User: A lone tryptophan marks the binding site on this target, a gammaproteobacterial member of the phage protein (N4 Gp49/phage Sf6 gene 66) family. The binder is a nanobody, numbered sequentially rather than by an antibody scheme.

Target: MTERVTQEHLESIITDKKFHRLTETLTICVLTLRNGFTVTGESACVSPATYNQEIGERIAFENAFNKLWQLEGYVLKNKLAGF

Starting nanobody: QVQLQESGGGLVQAGGSLRLSCAASERNHSIIAVGWFRQGPGKEREFAAAIFSRSGDTYYADSVKGRFTISRDNDKNTVYLQMNSLKPDDTAVYYCAAMANSTDTDIFSESLYDYWGQGTQVTVSS

How do they meet?

Model: All structures and outcomes here are predictions, which real binding may not follow. The nanobody's CDR1 and CDR2 lie along a helical stretch from target Ile55 to Trp69, while CDR3 also pairs with the strand at target Glu42 to Ala44. Each mutant is compared with the reference, the best design so far.

User: Take binder Tyr59 to Trp in CDR2, with Ser102 to Phe and Thr103 to Ala in CDR3. Tyr59 rests on target Ile55, Ser102 makes a backbone hydrogen bond with target Asn63, and Thr103 touches target Glu42 and pairs with Ala44.

Model: This mutant scores far below the start. No reliable complex emerges, so crowding by the larger rings is only a guess.

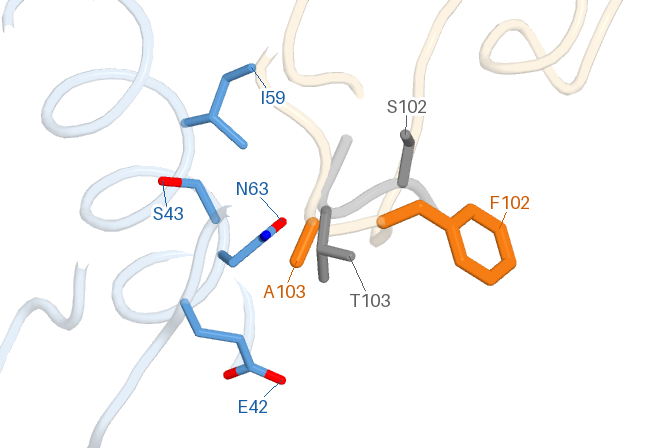
Binder Thr103 to Ala and Ser102 to Phe near target Glu42, Ser43, Ile59 and Asn63, with old side chains gray, new ones orange and target residues blue. The close-ups each come from a single predicted structure, whose polar contacts are dashed; the text counts only contacts that most of the models share.

User: What about binder His29 to Leu and Ile107 to Tyr? His29, in CDR1, lies against target Trp69 and makes a backbone hydrogen bond with Asn66. Ile107, in CDR3, touches target Ile55.

Model: The predicted effect is strongly negative. The placement becomes uncertain, and neither mutation can be blamed separately.

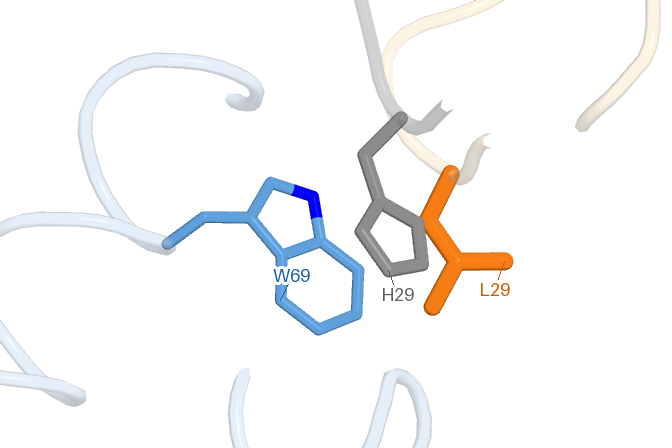
Binder His29 to Leu beside target Trp69.

User: And binder Ser102 to Asp with Thr105 to Gly? Ser102 bonds to target Asn63, while Thr105, also in CDR3, contacts target Ser43, Ala44 and Ile59 and pairs backbones with Ala44.

Model: The pair is predicted to impair binding. There is no dependable pose, but glycine may loosen the loop, and aspartate adds charge near an already acidic surface.

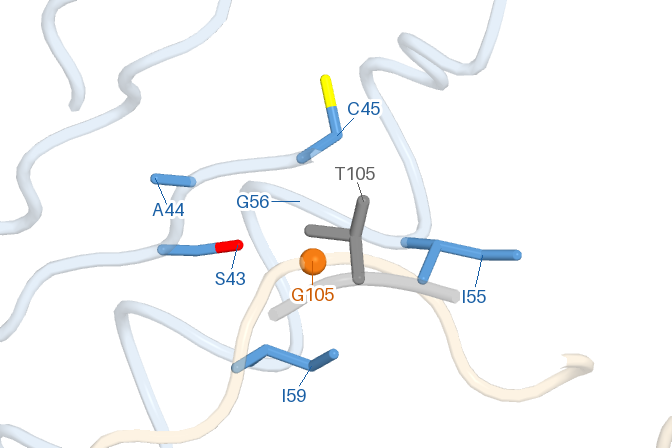
Binder Thr105 to Gly near target Ser43, Ala44, Cys45, Ile55 and Ile59.

User: Binder Asp57, in CDR2, forms a salt bridge with target Arg58 but sits near the like-charged Glu54. Thr103 meets target Glu42 and Ala44. What of Asp57 to Ser with Thr103 to Ser?

Model: It scores about level with the reference, which stays. Ser57 hydrogen bonds to target Arg58, Ser103 keeps both contacts, and binder Arg54 gains a backbone hydrogen bond with target Glu62. Losing an attraction and a repulsion together may cancel out.

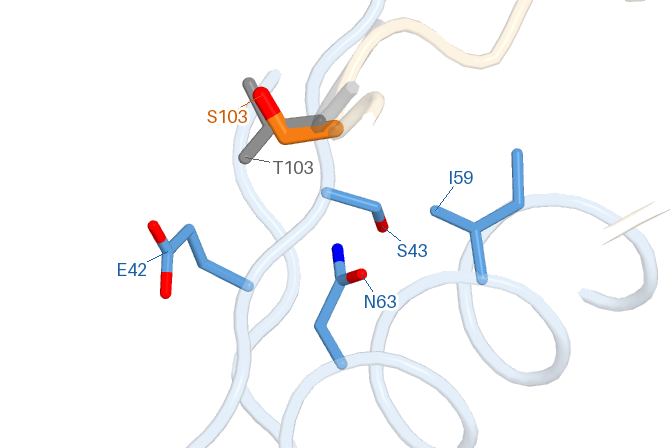
Binder Thr103 to Ser near target Glu42, Ser43, Ile59 and Asn63.

User: Suppose the binder takes Ile32 to Tyr in CDR1 and Tyr59 to Ile. The old residues lean on target Glu62 and Ile55, respectively.

Model: That mutant is inferior by the score. Its position is unresolved, though a tyrosine at 32 might be too bulky against the helix.

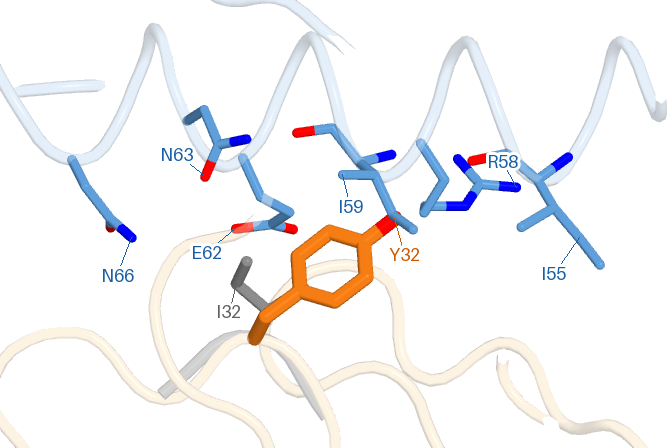
Binder Ile32 to Tyr, laid onto the earlier pose, near target Arg58, Ile59, Glu62 and Asn63.

User: How about binder Ala33 to Leu and Ser55 to Leu? Ala33, in CDR1, has no consistent target contact. Ser55, in CDR2, touches and hydrogen bonds to target Arg58.

Model: This is predicted to improve binding, and both mutations enter the reference. Leu55 gives up that hydrogen bond but lies against target Arg58 and Phe61, while binder Arg54 gains a backbone bond with target Glu62. Covering the phenyl ring plausibly helps. Leu33 still makes no regular contact, though it could act indirectly.

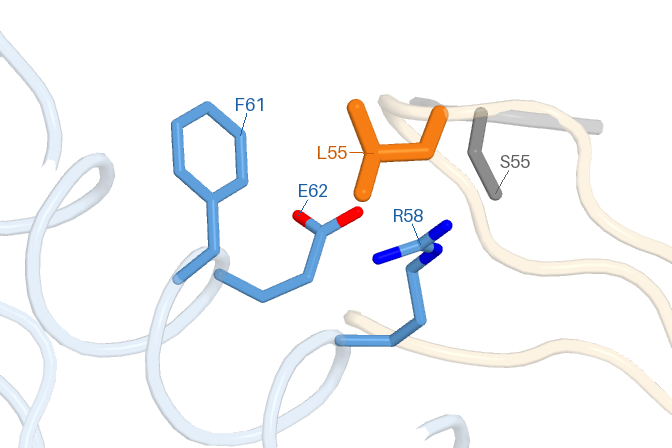
Binder Ser55 to Leu beside target Arg58, Phe61 and Glu62.

User: Consider binder His29 to Thr and Thr105 to Asp. His29 meets target Asn66 and Trp69, and Thr105 meets target Ser43, Ala44 and Ile59.

Model: It scores below the new reference. Thr29 keeps both contacts. Asp105 still pairs with target Ala44, but its side chain shifts to Cys45, Ile55 and Gly56. A charge probably suits those nonpolar neighbours poorly, and threonine may cover the tryptophan less well than histidine.

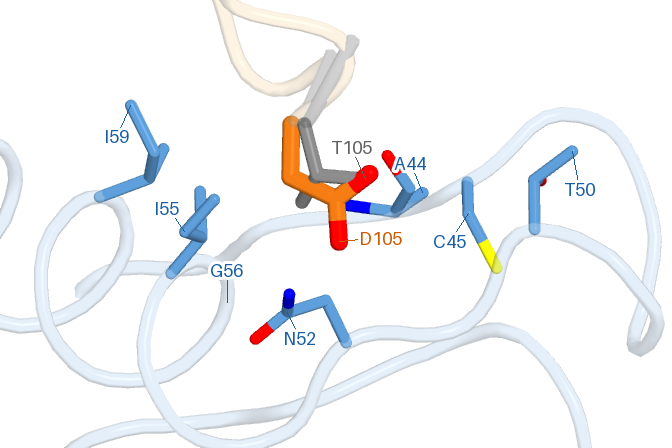
Binder Thr105 to Asp near target Ala44, Cys45, Ile55, Gly56 and Ile59.

User: What if binder His29 to Thr, at that same Asn66 and Trp69 patch of the target, accompanies Ser102 to Pro, where the serine bonds to target Asn63?

Model: The predicted effect is negative. Pro102 keeps the backbone bond and touches target Ile59, but Thr29 retains only Trp69. Binder Ile32, Arg54 and Thr103 also lose contacts with target Ile59, Glu62 and Glu42, respectively. Proline may shift the loops, although the threonine could be responsible too.

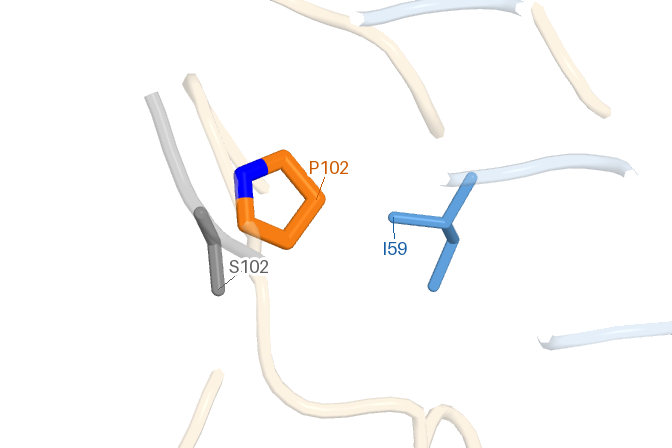
Binder Ser102 to Pro beside target Ile59.

User: Take binder Ile32 to Leu, Ser102 to Lys and Thr105 to Lys. In the reference, Ile32 touches target Ile59 and Glu62, Ser102 bonds to target Asn63, and Thr105 lies along the strand.

Model: Binding is predicted to be greatly impaired. No trustworthy arrangement appears; perhaps two long, charged side chains cannot fit where small ones sat.

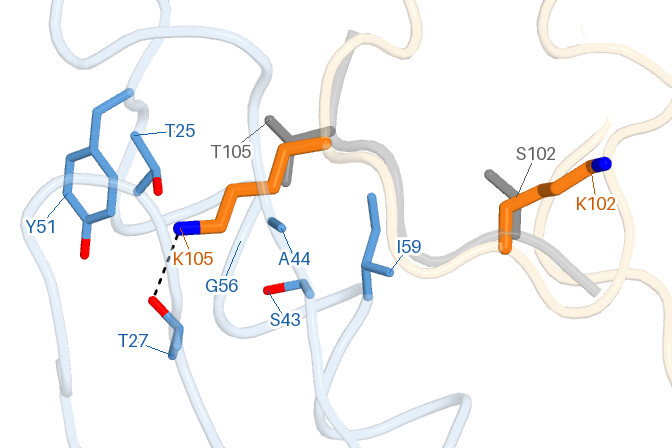
Binder Thr105 to Lys and Ser102 to Lys near target Ser43, Ala44, Gly56 and Ile59.

User: In the binder's CDR2, Phe52 covers target Arg58 and Ile59, while Tyr59 contacts target Glu54 and Ile55, hydrogen bonding to the former. What do Phe52 to Leu and Tyr59 to Asp do?

Model: By the score, this mutant is far inferior. The model cannot place it with confidence. Two rings disappear from the helix face, and the aspartate could repel target Glu54.

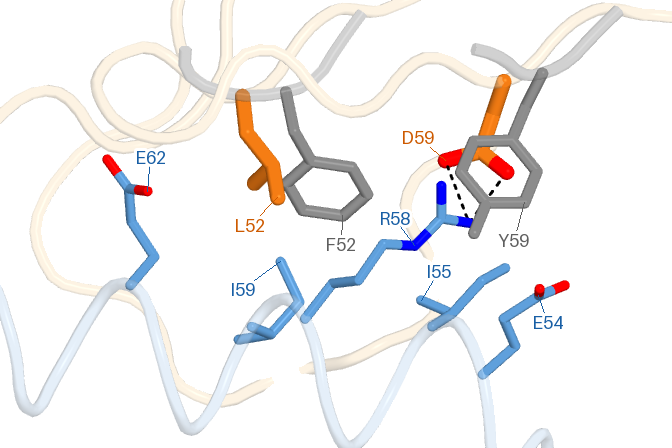
Binder Phe52 to Leu and Tyr59 to Asp near target Glu54, Ile55, Arg58, Ile59 and Glu62.

User: And binder His29 to Thr with Thr105 to Gly, replacing the residues against target Trp69 and the Ala44 strand?

Model: The combination scores below the reference. Thr29 holds its contacts, but Gly105 only grazes the target, without the backbone pairing, and binder Ser102 loses its bond with target Asn63. Binder Arg27 reaches target Trp69 but also nears the like-charged Arg4. A looser CDR3 is plausible, though Thr29, shared by three lower-scoring mutants, remains suspect.

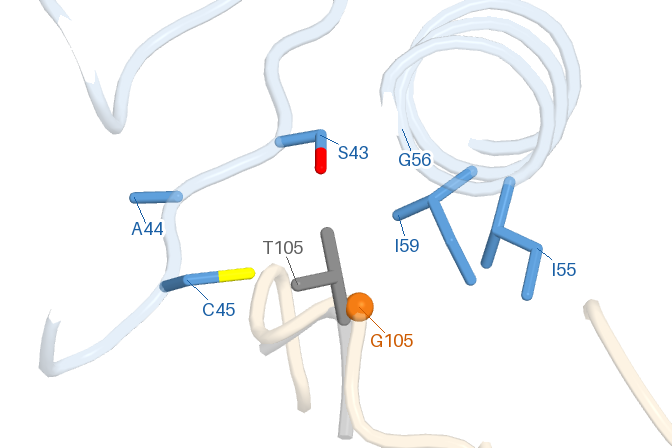
Binder Thr105 to Gly near target Ser43, Ala44, Cys45, Ile55 and Ile59.

User: What of binder Ser30 to Leu, Phe52 to Leu and Thr105 to Ser? Ser30, in CDR1, just brushes target Asn66, Phe52 covers target Arg58 and Ile59, and Thr105 pairs with target Ala44.

Model: The predicted effect is heavily negative, with no credible pose to inspect. Both mutants containing Leu52 fare this way, suggesting that the ring matters, though neither isolates it.

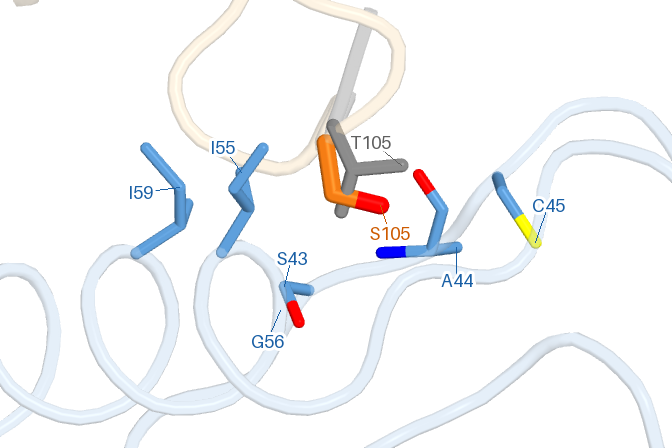
Binder Thr105 to Ser near target Ser43, Ala44, Cys45, Ile55 and Ile59.

User: Consider binder Ser53 to Phe and Arg54 to Ile in CDR2, with Phe108 to Leu in CDR3. Ser53 skims target Glu62. Arg54 contacts target Gln7, Glu62 and Phe65, with a backbone bond to Glu62. Phe108 touches target Ile55.

Model: This mutant scores far above the reference and replaces it, carrying all three mutations forward. Ile54 keeps the arginine's contacts and adds target Phe61, while Phe53 hardly touches and Leu108 has no lasting contact. Binder Ile31 gains a backbone bond with target Asn66, and framework Asn74 hydrogen bonds to target Gln7. A nonpolar side chain beside two phenylalanines is the likeliest explanation, but the credit cannot be divided.

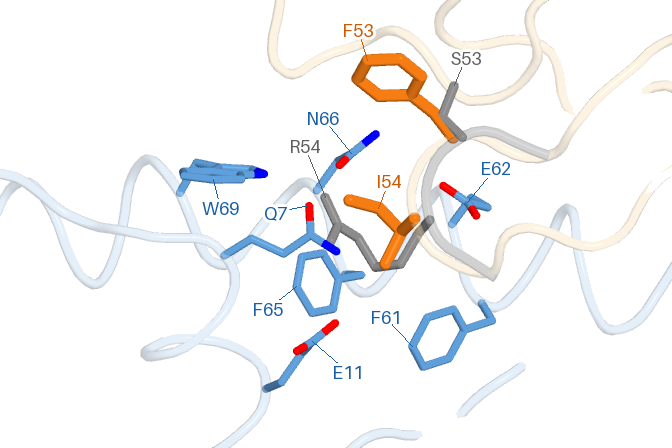
Binder Arg54 to Ile and Ser53 to Phe near target Gln7, Phe61, Glu62 and Phe65.

User: What about binder Phe52 to Tyr and Phe53 to Pro? Phe52 now spans target Arg58, Ile59 and Glu62, while Phe53 only grazes Glu62.

Model: It is superior by the score, and both mutations join the reference. The two positions keep the same partners, so their contacts don't explain the gain. Proline may steady the loop. Elsewhere, binder Ile32 reaches target Asn63, Ile54 adds a backbone bond with target Gln7, and Thr105 loses target Ile59 but adds a hydrogen bond to the Ala44 backbone.

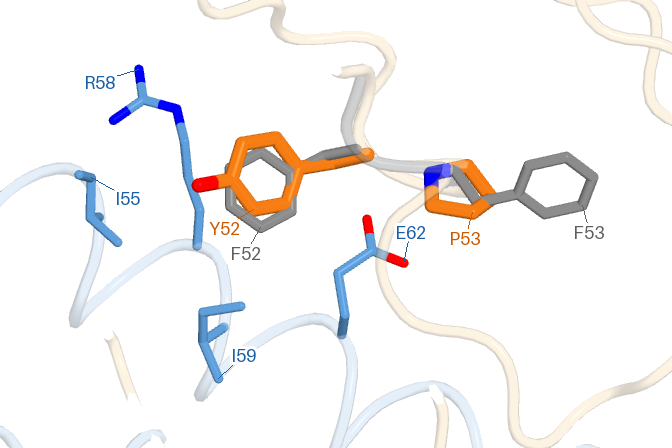
Binder Phe52 to Tyr and Phe53 to Pro near target Ile55, Arg58, Ile59 and Glu62.

User: Binder Arg27, in CDR1, rests on target Trp69, and Ser102 still bonds to target Asn63. How do Arg27 to Ile and Ser102 to Leu fare?

Model: They are predicted to impair binding severely, and the pose is too uncertain to read. Every mutant replacing Ser102 has scored lower, hinting at a need for a small, neutral polar residue, but each carries other mutations.

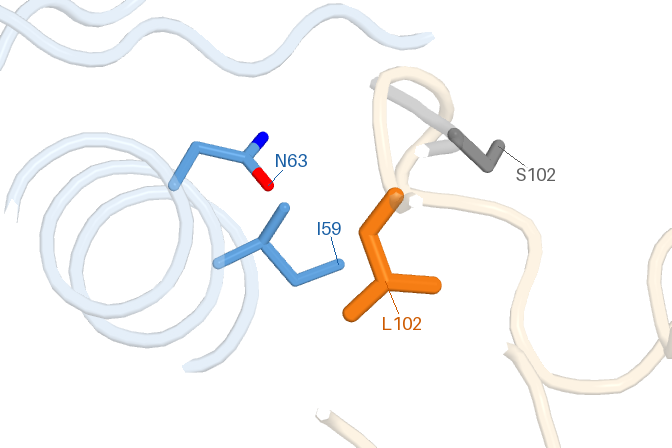
Binder Ser102 to Leu beside target Ile59 and Asn63.

User: And binder Ile32 to Asn, Tyr52 to Ile and Thr105 to Val? Ile32 touches target Ile59, Glu62 and Asn63. Tyr52 covers target Arg58, Ile59 and Glu62. Thr105 contacts target Ser43, Ala44 and Ile55, hydrogen bonding twice with Ala44.

Model: This one falls far below the reference in score. Asn32 hydrogen bonds to target Asn63, but both it and Ile52 lose target Ile59. Val105 keeps the backbone pairing and reaches target Cys45 and Ile59, yet lacks the hydroxyl for the second bond. Thinner helix coverage and that missing bond may both contribute.

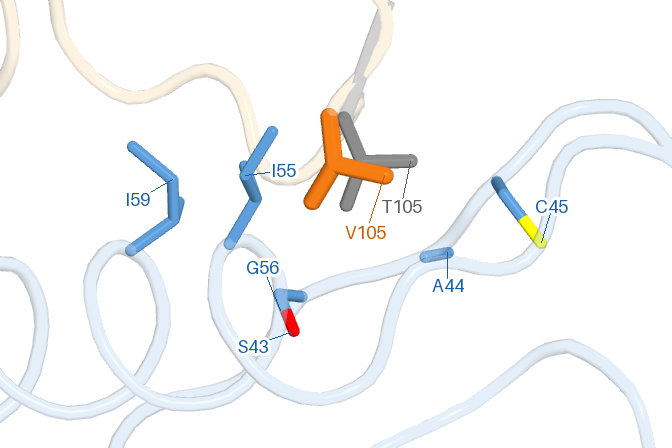
Binder Thr105 to Val near target Ser43, Ala44, Cys45, Ile55 and Ile59.

User: Which design is best overall, and what does this target want?

Model: The best carries Leu33, Tyr52, Pro53, Ile54, Leu55 and Leu108. It scores far above the start, with a confidently predicted interface.

Final nanobody: QVQLQESGGGLVQAGGSLRLSCAASERNHSIILVGWFRQGPGKEREFAAAIYPILGDTYYADSVKGRFTISRDNDKNTVYLQMNSLKPDDTAVYYCAAMANSTDTDILSESLYDYWGQGTQVTVSS

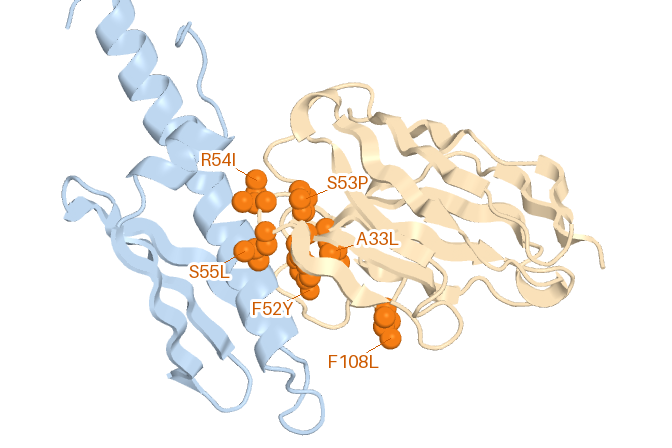
The whole final complex, with the target pale blue, the binder pale orange and side chains that differ from the start as orange spheres.

The predictions favor nonpolar side chains at binder positions 54 and 55, covering target Phe61 and Phe65, and an aromatic ring at 52 across target Arg58, Ile59 and Glu62. They favor keeping binder Ile32 against the helix, Tyr59 and Ile107 on target Ile55, and Arg27 and His29 on target Trp69. In CDR3, small hydroxyl-bearing residues suit positions 102, 103 and 105, which bond to target Asn63 and Ala44, with threonine preferred at 105. Serine appears tolerated at binder positions 57 and 103.

Since the mutations come in groups, these preferences are inferences. On that basis, the predictions favor avoiding bulk, charge or proline at binder position 102, any of the tested replacements for Thr105, and loss of the rings at binder positions 29, 52 and 59.